# Changes to an antibody Fv against a Lactobacillales helix-turn-helix regulator

The target was a helix-turn-helix transcriptional regulator from Lactobacillales, or possibly one domain of it.

Target sequence: MYKYLTEVNFEKNSLEYKNILVKLGKNIKHHRIEQDYSLTDVSVMTDISTSYLSKLENGKAPKPSVYTFLKICIAIKMEPRLLFNKVNLFLL

Starting Fv, numbered sequentially along each chain: VH: QVQLQQSGTELVMPGASVKMSCKASGYNIIYDLMHWVKQRPGQGLEWIGSIFAFLGTTSHNEKFKGKATLTVDESSSTAYMQLSSLTSEDSAVYFCSRAGGGGRAAAYWGQGTSVTVSS VL: DIVLTQSPAILSVSPGERVSFSCRASQNIGKDLHWYQQRTNESPRLIIKYASQLLSGIPSRFSGSGSGTDFTLSINSVESEDIADYYCQQTRTRPLTFGGGTKLELK

Backbone model:
Amino acid sequence: MYKYLTEVNFEKNSLEYKNILVKLGKNIKHHRIEQDYSLTDVSVMTDISTSYLSKLENGKAPKPSVYTFLKICIAIKMEPRLLFNKVNLFLL
Amino acid sequence: QVQLQQSGTELVMPGASVKMSCKASGYNIIYDLMHWVKQRPGQGLEWIGSIFAFLGTTSHNEKFKGKATLTVDESSSTAYMQLSSLTSEDSAVYFCSRAGGGGRAAAYWGQGTSVTVSS
Amino acid sequence: DIVLTQSPAILSVSPGERVSFSCRASQNIGKDLHWYQQRTNESPRLIIKYASQLLSGIPSRFSGSGSGTDFTLSINSVESEDIADYYCQQTRTRPLTFGGGTKLELK
Repeated sequence: MYKYLTEVNFEKNSLEYKNILVKLGKNIKHHRIEQDYSLTDVSVMTDISTSYLSKLENGKAPKPSVYTFLKICIAIKMEPRLLFNKVNLFLL
Repeated sequence: QVQLQQSGTELVMPGASVKMSCKASGYNIIYDLMHWVKQRPGQGLEWIGSIFAFLGTTSHNEKFKGKATLTVDESSSTAYMQLSSLTSEDSAVYFCSRAGGGGRAAAYWGQGTSVTVSS
Repeated sequence: DIVLTQSPAILSVSPGERVSFSCRASQNIGKDLHWYQQRTNESPRLIIKYASQLLSGIPSRFSGSGSGTDFTLSINSVESEDIADYYCQQTRTRPLTFGGGTKLELK
């Protein structure tokens, strides 16, 4: 199971890492839209630029910090576990 | 049941400061944005700034940086705005408003605080 | 800053007429455009959020449309209680900005 992570070289720019970031970004975007928050709402709440938030939601922000994710979760009222919804780090 | 009750009319001298309040009831004040809006007589609405007290973040219209200071006292469920170095251009009605649950449009408004700066 | 241009500045109509308020944004704001009604000596009241979503308690004669840069608020049969100033607001980009307003009055 953990063989998948070691084989895919969980490096900053790897395709595997980028695919995980895309899934995290989709989960954030989905929840933000369901809670009826704009990118500007989140930007005002977190002091994160709308440009960076958009990149993050599209999986294009490199190495976003746990702190950044937690601030966003607080702003959009998202339980942190939902950030990883449908994210599978281990095969099968 | 969300209510925003603002403090009363202020008559102040030029150069002074004024601190107005906005007491929130029916929700927890730190979990949603509080906006402050200016309206001069015969003029439209102008966003001053916002505060999200849970994270301690504030955002200001650049025009009001240095003019307006935004704070929240969680224990009294009250937001405050202080205006400094008052001039006649600061004479206006000032509203607090809460973004709605779901966050974006200002669905709840206080009744306004009238400030008159007289010489 | 995103500039919202409302036109016309004053709308004079007879009771029962249909009226439309225009709001144009200086750049694409998607549907992050909201409409407020403000009667004399009252606070603004949110009537439409996200261009077209009517708030609970607002009469069905009010409607909103548009996306991107061009937005419209409509009242399909004006009543005397609708006499007010109407403002659009964008929440896409800081600073949050309002249009200059359109005053609705009866002939």

All structures here were modelled, and each outcome reflects a predicted interface score, not a measured affinity.

## Round 1: heavy-chain Arg104Thr and light-chain Arg94Leu

Heavy-chain Arg104 in CDR-H3, which only grazed target Asp36 and Tyr37, became threonine. Light-chain Arg94 in CDR-L3, which lay against target Val44, hydrogen-bonded to Ser43 and formed a salt bridge with Asp47, became leucine. The pair was superior to the starting design by the score and became the running best.

Thr104 rested on target Asp41 and hydrogen-bonded to it through both backbone and side chain. Leu94 kept only the contact with target Val44, and light-chain Thr93 lost its backbone bond to target Thr40. A short hydroxyl side chain at the carboxylate and a nonpolar one at the valine probably outweighed the lost polar contacts, though neither change was tested alone.

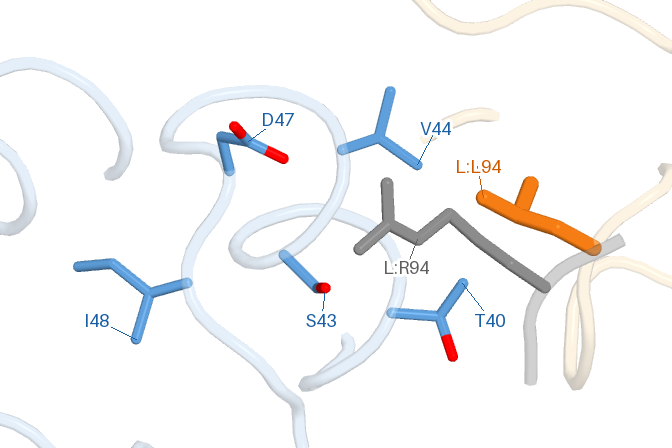
Light-chain Arg94Leu near target Ser43, Val44 and Asp47, with the old side chain gray, the new one orange and target residues blue. The close-ups each come from a single predicted structure, whose polar contacts are dashed; a bond that most other predictions lack is treated as absent in the text.

## Round 2: heavy-chain Leu33Tyr and light-chain Thr91Asp

Tyrosine replaced heavy-chain Leu33 in CDR-H1, which sat against target Val44 and Met45, and aspartate replaced light-chain Thr91 in CDR-L3, which brushed target Thr40. The score was about level with the running best, so neither change was kept.

Tyr33 retained the leucine's contacts and added a hydrogen bond to target Asp41. Asp91 made a backbone bond to target Thr40 but brought its negative charge near Asp41. The added bonding and the repulsion may have cancelled out.

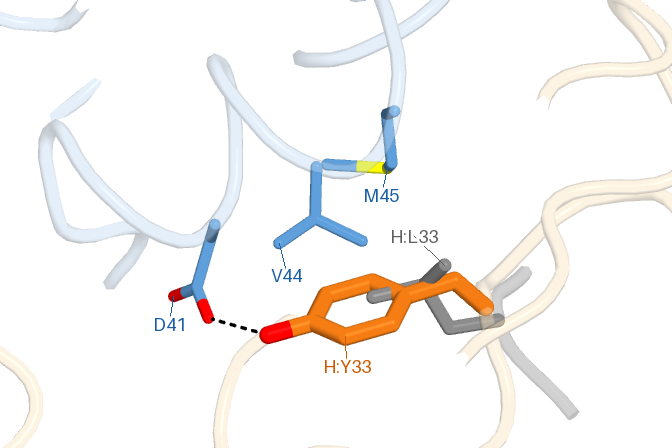
Heavy-chain Leu33Tyr with target Asp41, Val44 and Met45.

## Round 3: heavy-chain Phe52Tyr, Phe54Leu and Ala107Gly, light-chain Arg92Asp

In CDR-H2, heavy-chain Phe52 covered target Met45, Ile74 and Ala75, while its neighbour Phe54 leaned on target Ile74. Heavy-chain Ala107 in CDR-H3 had no stable target contact, and light-chain Arg92 in CDR-L3 bonded to target Thr40 through its backbone. By the score, the variant was inferior to the running best and was dropped.

Tyr52 kept target Met45 and hydrogen-bonded to Lys77, but left Ile74 and Ala75. Leu54 still met target Ile74, Asp92 lost the backbone bond, and heavy-chain Ser59 gained contact with target Val44. Uncovering part of the hydrophobic patch was a plausible cost, although the changes could not be separated.

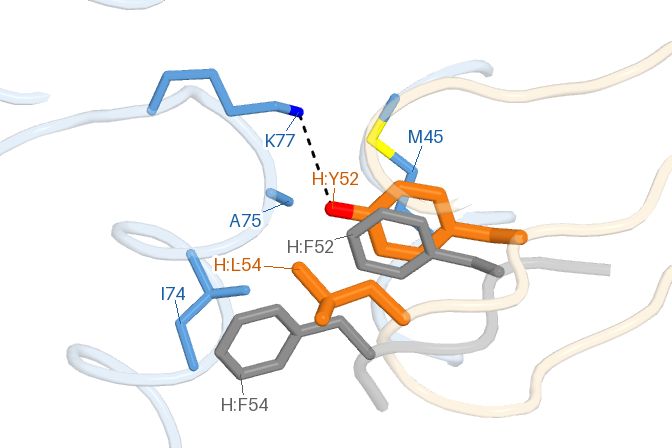
Heavy-chain Phe52Tyr and Phe54Leu with target Met45, Ile74, Ala75 and Lys77.

## Round 4: heavy-chain Gly101Asn

Heavy-chain Gly101 in CDR-H3, at the fringe of target Gln35 and Asp36, became asparagine. The result was comparable by the score, and the running best stood. Asn101 made the same faint contacts, suggesting that its amide found no partner in this version of the loop.

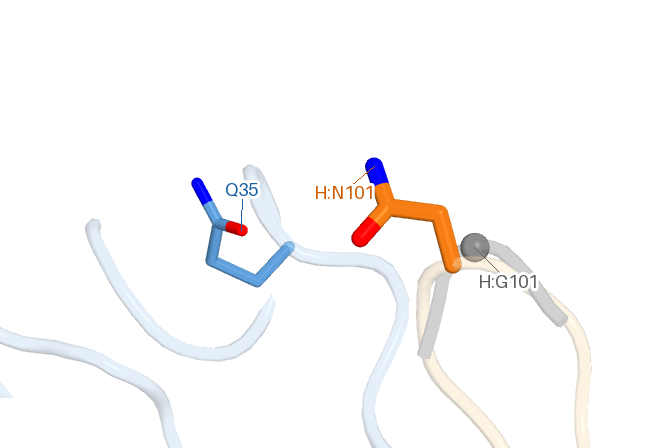
Heavy-chain Gly101Asn beside target Gln35.

## Round 5: light-chain Gln53His

Histidine replaced light-chain Gln53, a CDR-L2 residue without lasting target contact. The variant roughly tied with the running best and was not kept. His53 did not engage the target either, which probably explains the lack of effect.

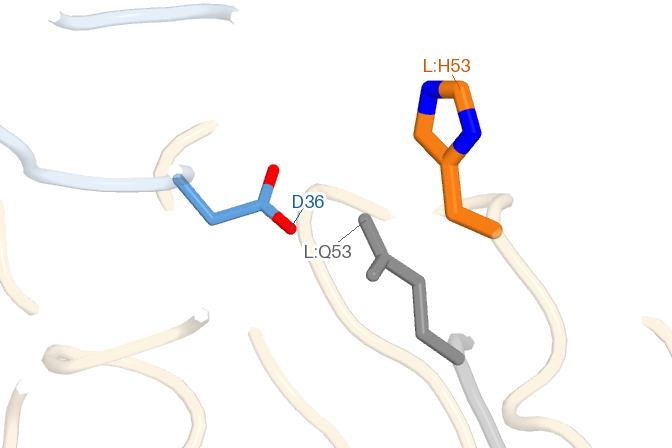
Light-chain Gln53His with target Asp36.

## Round 6: heavy-chain Leu55Phe, Ser59Ile and Gly103Pro, light-chain Tyr50Glu

In CDR-H2, heavy-chain Leu55 nestled against target Thr46, Lys71 and Ile74, and heavy-chain Ser59 skimmed target Val44. Heavy-chain Gly103 in CDR-H3 lightly touched target Asp36, Tyr37 and Asp41, while light-chain Tyr50 in CDR-L2 grazed target Asp36, Ser38 and Asp41. This set proved inferior by the score, leaving the running best in place.

Phe55 kept the leucine's partners and Ile59 settled onto target Val44, but heavy-chain Phe52 lost target Ile74 and Ala75. Pro103 only brushed target Asp36, and Glu50 placed a like charge near that aspartate. Repulsion and a disturbed Phe52 were both possible causes.

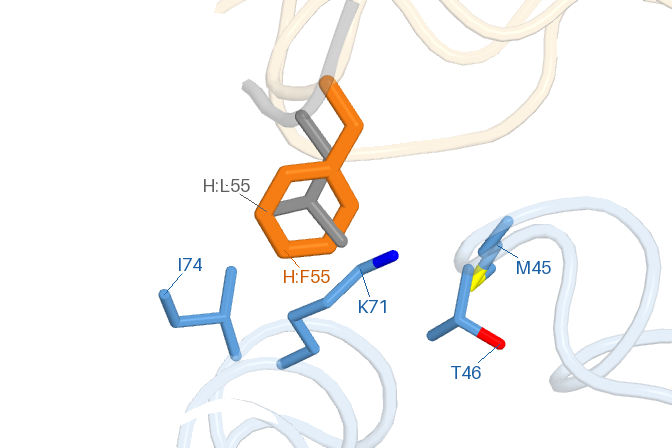
Heavy-chain Leu55Phe with target Met45, Thr46, Lys71 and Ile74.

## Round 7: heavy-chain Ala105Ile

Heavy-chain Ala105 in CDR-H3, which had no persistent target contact, became isoleucine. This single change was superior by the score and entered the running best.

Ile105 made no stable target contact either. Elsewhere, heavy-chain Thr57 gained contact with target Thr46, and heavy-chain Asp32 lost a hydrogen bond to target Tyr37. These contacts did not clearly explain the gain, though the larger, branched side chain may have steadied the loop.

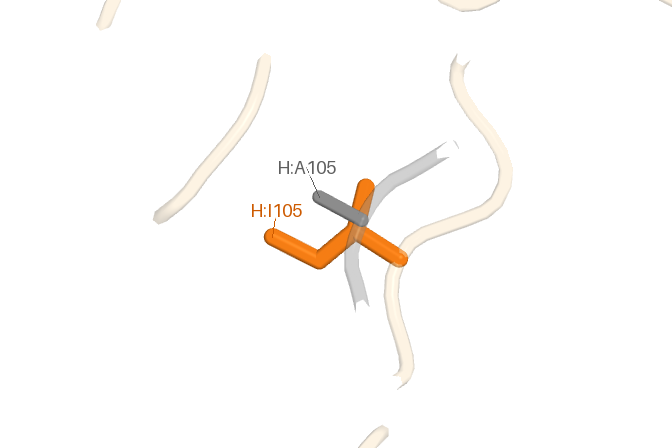
Heavy-chain Ala105Ile, with no target residue close enough to draw.

## Round 8: light-chain Tyr50His

Light-chain Tyr50, now in marginal contact with target Asp36 and Asp41, was changed to histidine. The score hardly moved, so the running best retained tyrosine. His50 merely grazed target Asp36, and this peripheral site seemed to accept either ring.

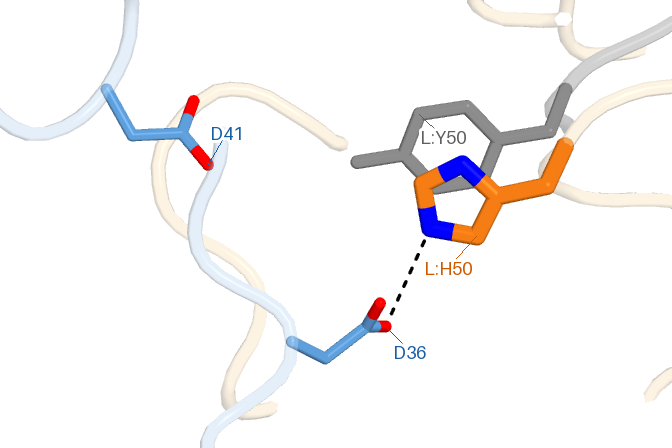
Light-chain Tyr50His with target Asp36 and Asp41.

## Round 9: heavy-chain Phe52Trp

Tryptophan replaced heavy-chain Phe52 on the patch formed by target Met45, Ile74 and Ala75. The design was far inferior to the running best by the score and was discarded.

Trp52 reached the same residues, but heavy-chain Leu55 lost target Thr46 and Ile74, and heavy-chain Thr57 no longer rested on target Met45. The larger indole probably crowded its CDR-H2 neighbours off the surface.

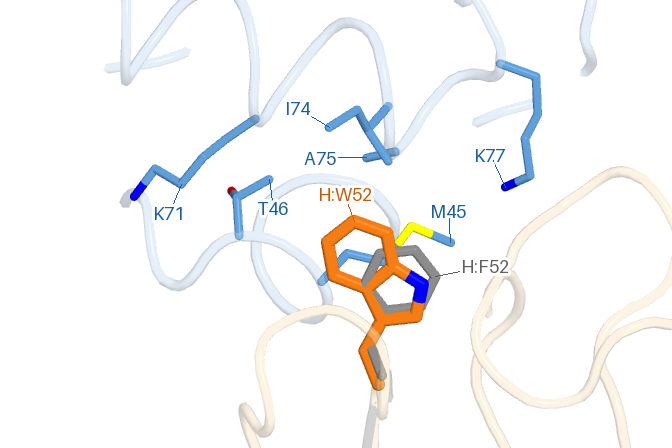
Heavy-chain Phe52Trp with target Met45, Thr46, Ile74 and Ala75.

## Round 10: heavy-chain Leu33Phe

Heavy-chain Leu33, still against target Val44 and Met45, became phenylalanine. By the score this was greatly inferior, and leucine stayed in the running best.

Phe33 touched the same residues, so the contacts did not explain the drop. Tyrosine had been tolerated in round 2, alongside another change and in an earlier background. A ring may fit awkwardly here, with tyrosine compensating through its bond to target Asp41.

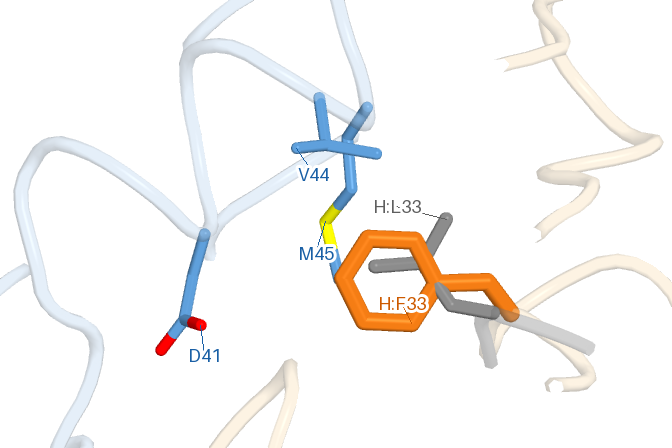
Heavy-chain Leu33Phe with target Asp41, Val44 and Met45.

## Round 11: heavy-chain Gly102Asp

Aspartate replaced heavy-chain Gly102 in CDR-H3, which lightly touched target Asp36, Tyr37 and Asp41. The score placed the variant as far inferior to the running best, and it was set aside.

The binding pose shifted, leaving Asp102 just brushing target Gln35. Heavy-chain Thr104 lost its backbone bond to target Asp41, and heavy-chain Leu55 and Thr57 came off target Thr46. New contacts from heavy-chain Asp32, Leu33 and Thr57 to target Tyr37, Asp41 and Val44, respectively, did not compensate. The target's aspartates may have repelled the carboxylate, or the loop may have needed glycine's flexibility.

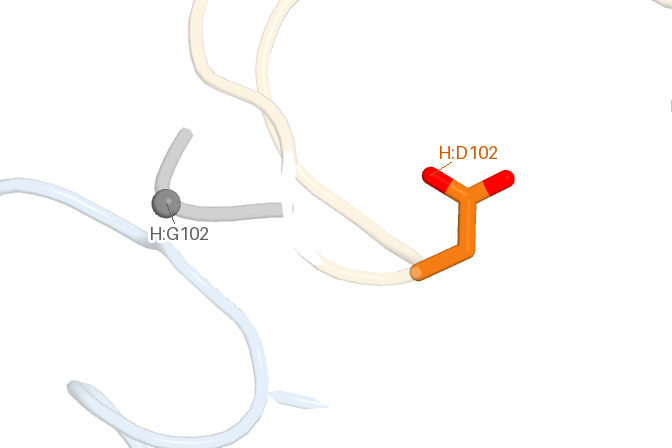
Heavy-chain Gly102Asp, with the old binder laid onto the new pose and no target residue near enough to draw.

## Round 12: heavy-chain Tyr31Ser and Phe52Tyr, light-chain Gln53Glu and Thr93Ser

Heavy-chain Tyr31 in CDR-H1 made a backbone hydrogen bond to target Lys77, and heavy-chain Phe52 covered target Met45, Ile74 and Ala75. Light-chain Gln53 had no stable target partner, while light-chain Thr93 in CDR-L3 grazed target Thr40. Together the changes were inferior by the score, and the running best was unchanged.

Ser31 lost the backbone bond, while Glu53 and Ser93 behaved like their predecessors. As in round 3, Tyr52 traded target Ile74 and Ala75 for a bond to Lys77. The repeat suggested a poor exchange, although Phe52Tyr was never isolated.

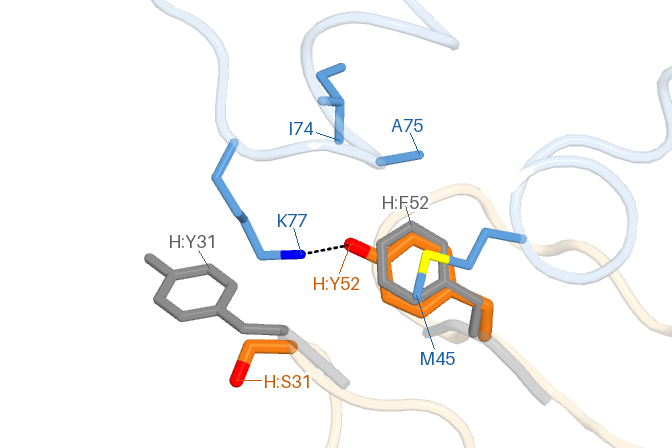
Heavy-chain Phe52Tyr and Tyr31Ser with target Met45, Ile74, Ala75 and Lys77.

## Round 13: heavy-chain Asp32His, Gly100Tyr and Gly101Asn, light-chain Arg92Glu

Heavy-chain Asp32 in CDR-H1 only skimmed target Tyr37, and heavy-chain Gly100 and Gly101 in CDR-H3 had no consistent target contact. Light-chain Arg92 held its backbone bond to target Thr40. The combination came out superior by the score and became the running best.

Tyr100 lay against target Asp36 and hydrogen-bonded to its backbone and side chain. Asn101 also bonded to that backbone, rested on target Tyr37 and bonded to Tyr37 through its own backbone. His32 stayed at the edge of target Tyr37 and Lys77, and Glu92 preserved the bond to target Thr40.

The new CDR-H3 network was the likeliest source of the gain. Since Gly101Asn alone had been neutral in round 4, its bonds may have depended on the altered loop around it.

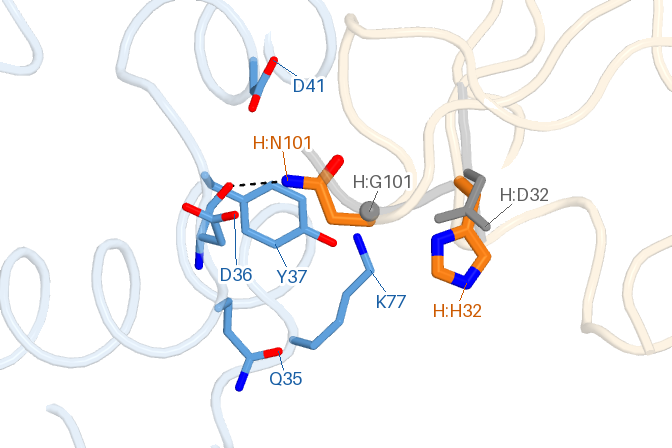
Heavy-chain Gly101Asn and Asp32His with target Asp36, Tyr37 and Lys77.

## Round 14: heavy-chain His32Gln, Gly103Gln and Thr104Asn, light-chain Tyr50His

Heavy-chain Thr104 was hydrogen-bonded to target Asp41 and lay against both it and Val44. The other contacts were faint: heavy-chain His32 with target Tyr37 and Lys77, heavy-chain Gly103 with target Tyr37, Asp41 and Met45, and light-chain Tyr50 with target Ser38. Against the running best, the variant was far inferior by the score and was dropped.

Asn104 kept the threonine's contacts and added a bond to the backbone of target Thr40, which light-chain Leu94 now also touched. Gln103 and His50 bonded to target Asp36, and Gln32 had no stable contact. However, heavy-chain Tyr31 lost its bond to target Lys77, heavy-chain Phe52 left target Ala75, and heavy-chain Tyr100 lost its bond to the target Asp36 backbone. The new bonds apparently came at the expense of better-placed contacts.

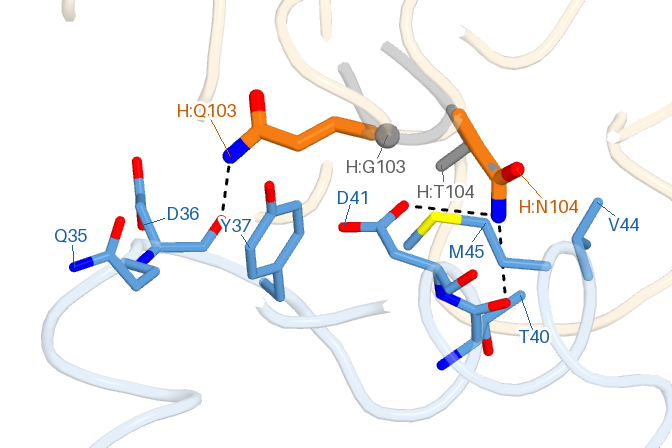
Heavy-chain Thr104Asn and Gly103Gln with target Asp36, Tyr37, Thr40, Asp41 and Val44.

## Round 15: heavy-chain Ala107Gly and light-chain Thr93Ala

Neither heavy-chain Ala107 nor light-chain Thr93 maintained contact with the target at this stage. Shortening them gave a design inferior by the score, so the running best kept both.

The replacements were equally disengaged, yet heavy-chain Tyr100 lost its bond to the backbone of target Asp36. Glycine at 107, also part of the inferior round 3 design, may have loosened CDR-H3, but its effect was not isolated.

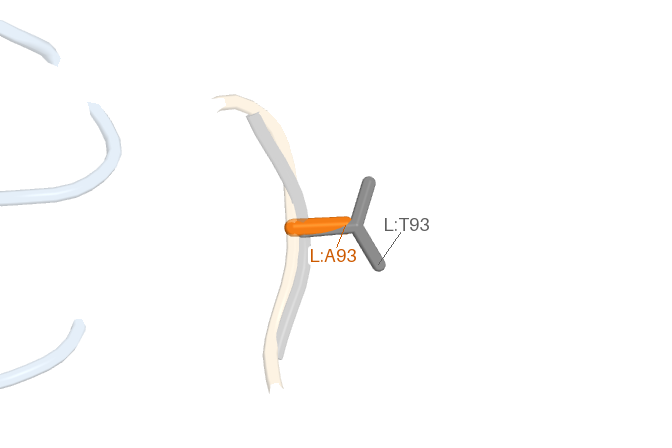
Light-chain Thr93Ala, with no target residue within drawing range.

## Round 16: heavy-chain Asn101Lys

Lysine replaced heavy-chain Asn101, which hydrogen-bonded to target Asp36 and Tyr37 and lay against the latter. The change was far inferior to the running best by the score and was not retained.

Lys101 kept only its backbone bond to target Tyr37. Heavy-chain Tyr100 also lost its hold on target Asp36, while light-chain Leu94 gained contact with target Thr40. The short amide had probably helped position Tyr100 in a way that a long, flexible lysine could not, despite the acidic surface nearby.

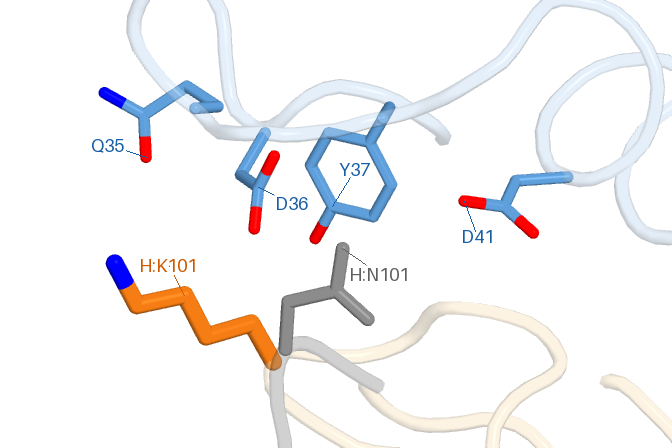
Heavy-chain Asn101Lys with target Gln35, Asp36, Tyr37 and Asp41.

## The final design

The round 13 design was the overall best, far superior to the start by the score and with a confidently predicted interface. It carried heavy-chain Asp32His, Gly100Tyr, Gly101Asn, Arg104Thr and Ala105Ile, with light-chain Arg92Glu and Arg94Leu.

Final sequence: VH: QVQLQQSGTELVMPGASVKMSCKASGYNIIYHLMHWVKQRPGQGLEWIGSIFAFLGTTSHNEKFKGKATLTVDESSSTAYMQLSSLTSEDSAVYFCSRAYNGGTIAAYWGQGTSVTVSS VL: DIVLTQSPAILSVSPGERVSFSCRASQNIGKDLHWYQQRTNESPRLIIKYASQLLSGIPSRFSGSGSGTDFTLSINSVESEDIADYYCQQTETLPLTFGGGTKLELK

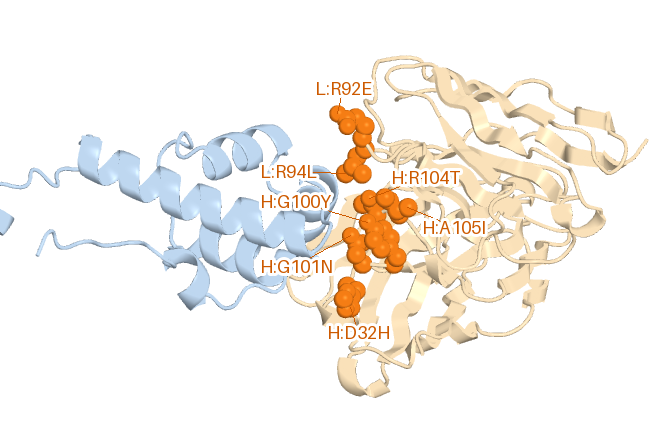
The whole final complex, with the target pale blue, the binder pale orange and side chains that differ from the start as orange spheres.

## What this target wants from a binder

Over the largely hydrophobic surface of target Val44, Met45, Thr46, Ile74 and Ala75, the predictions favored closely fitting, mostly nonpolar side chains: heavy-chain Leu33, Phe52, Phe54, Leu55 and Thr57, with light-chain Leu94. At target Asp36, Tyr37 and Asp41, they favored neutral hydrogen-bonding residues, namely heavy-chain Tyr100, Asn101 and Thr104, with Ile105 apparently helping indirectly. Light-chain Lys49 supplied a salt bridge to target Asp36. Backbone bonds from heavy-chain Tyr31 to target Lys77, and from light-chain Thr91 and Glu92 to target Thr40, completed the interface.

The clearest changes to avoid, each tested alone, were heavy-chain Leu33Phe, Phe52Trp, Asn101Lys and Gly102Asp. Evidence against heavy-chain Phe52Tyr and Ala107Gly, or light-chain Tyr50Glu beside target Asp36, came only from combinations. Overall, the predictions favored added hydrogen bonds when the CDR-H2 packing and the existing CDR-H3 bonds stayed intact.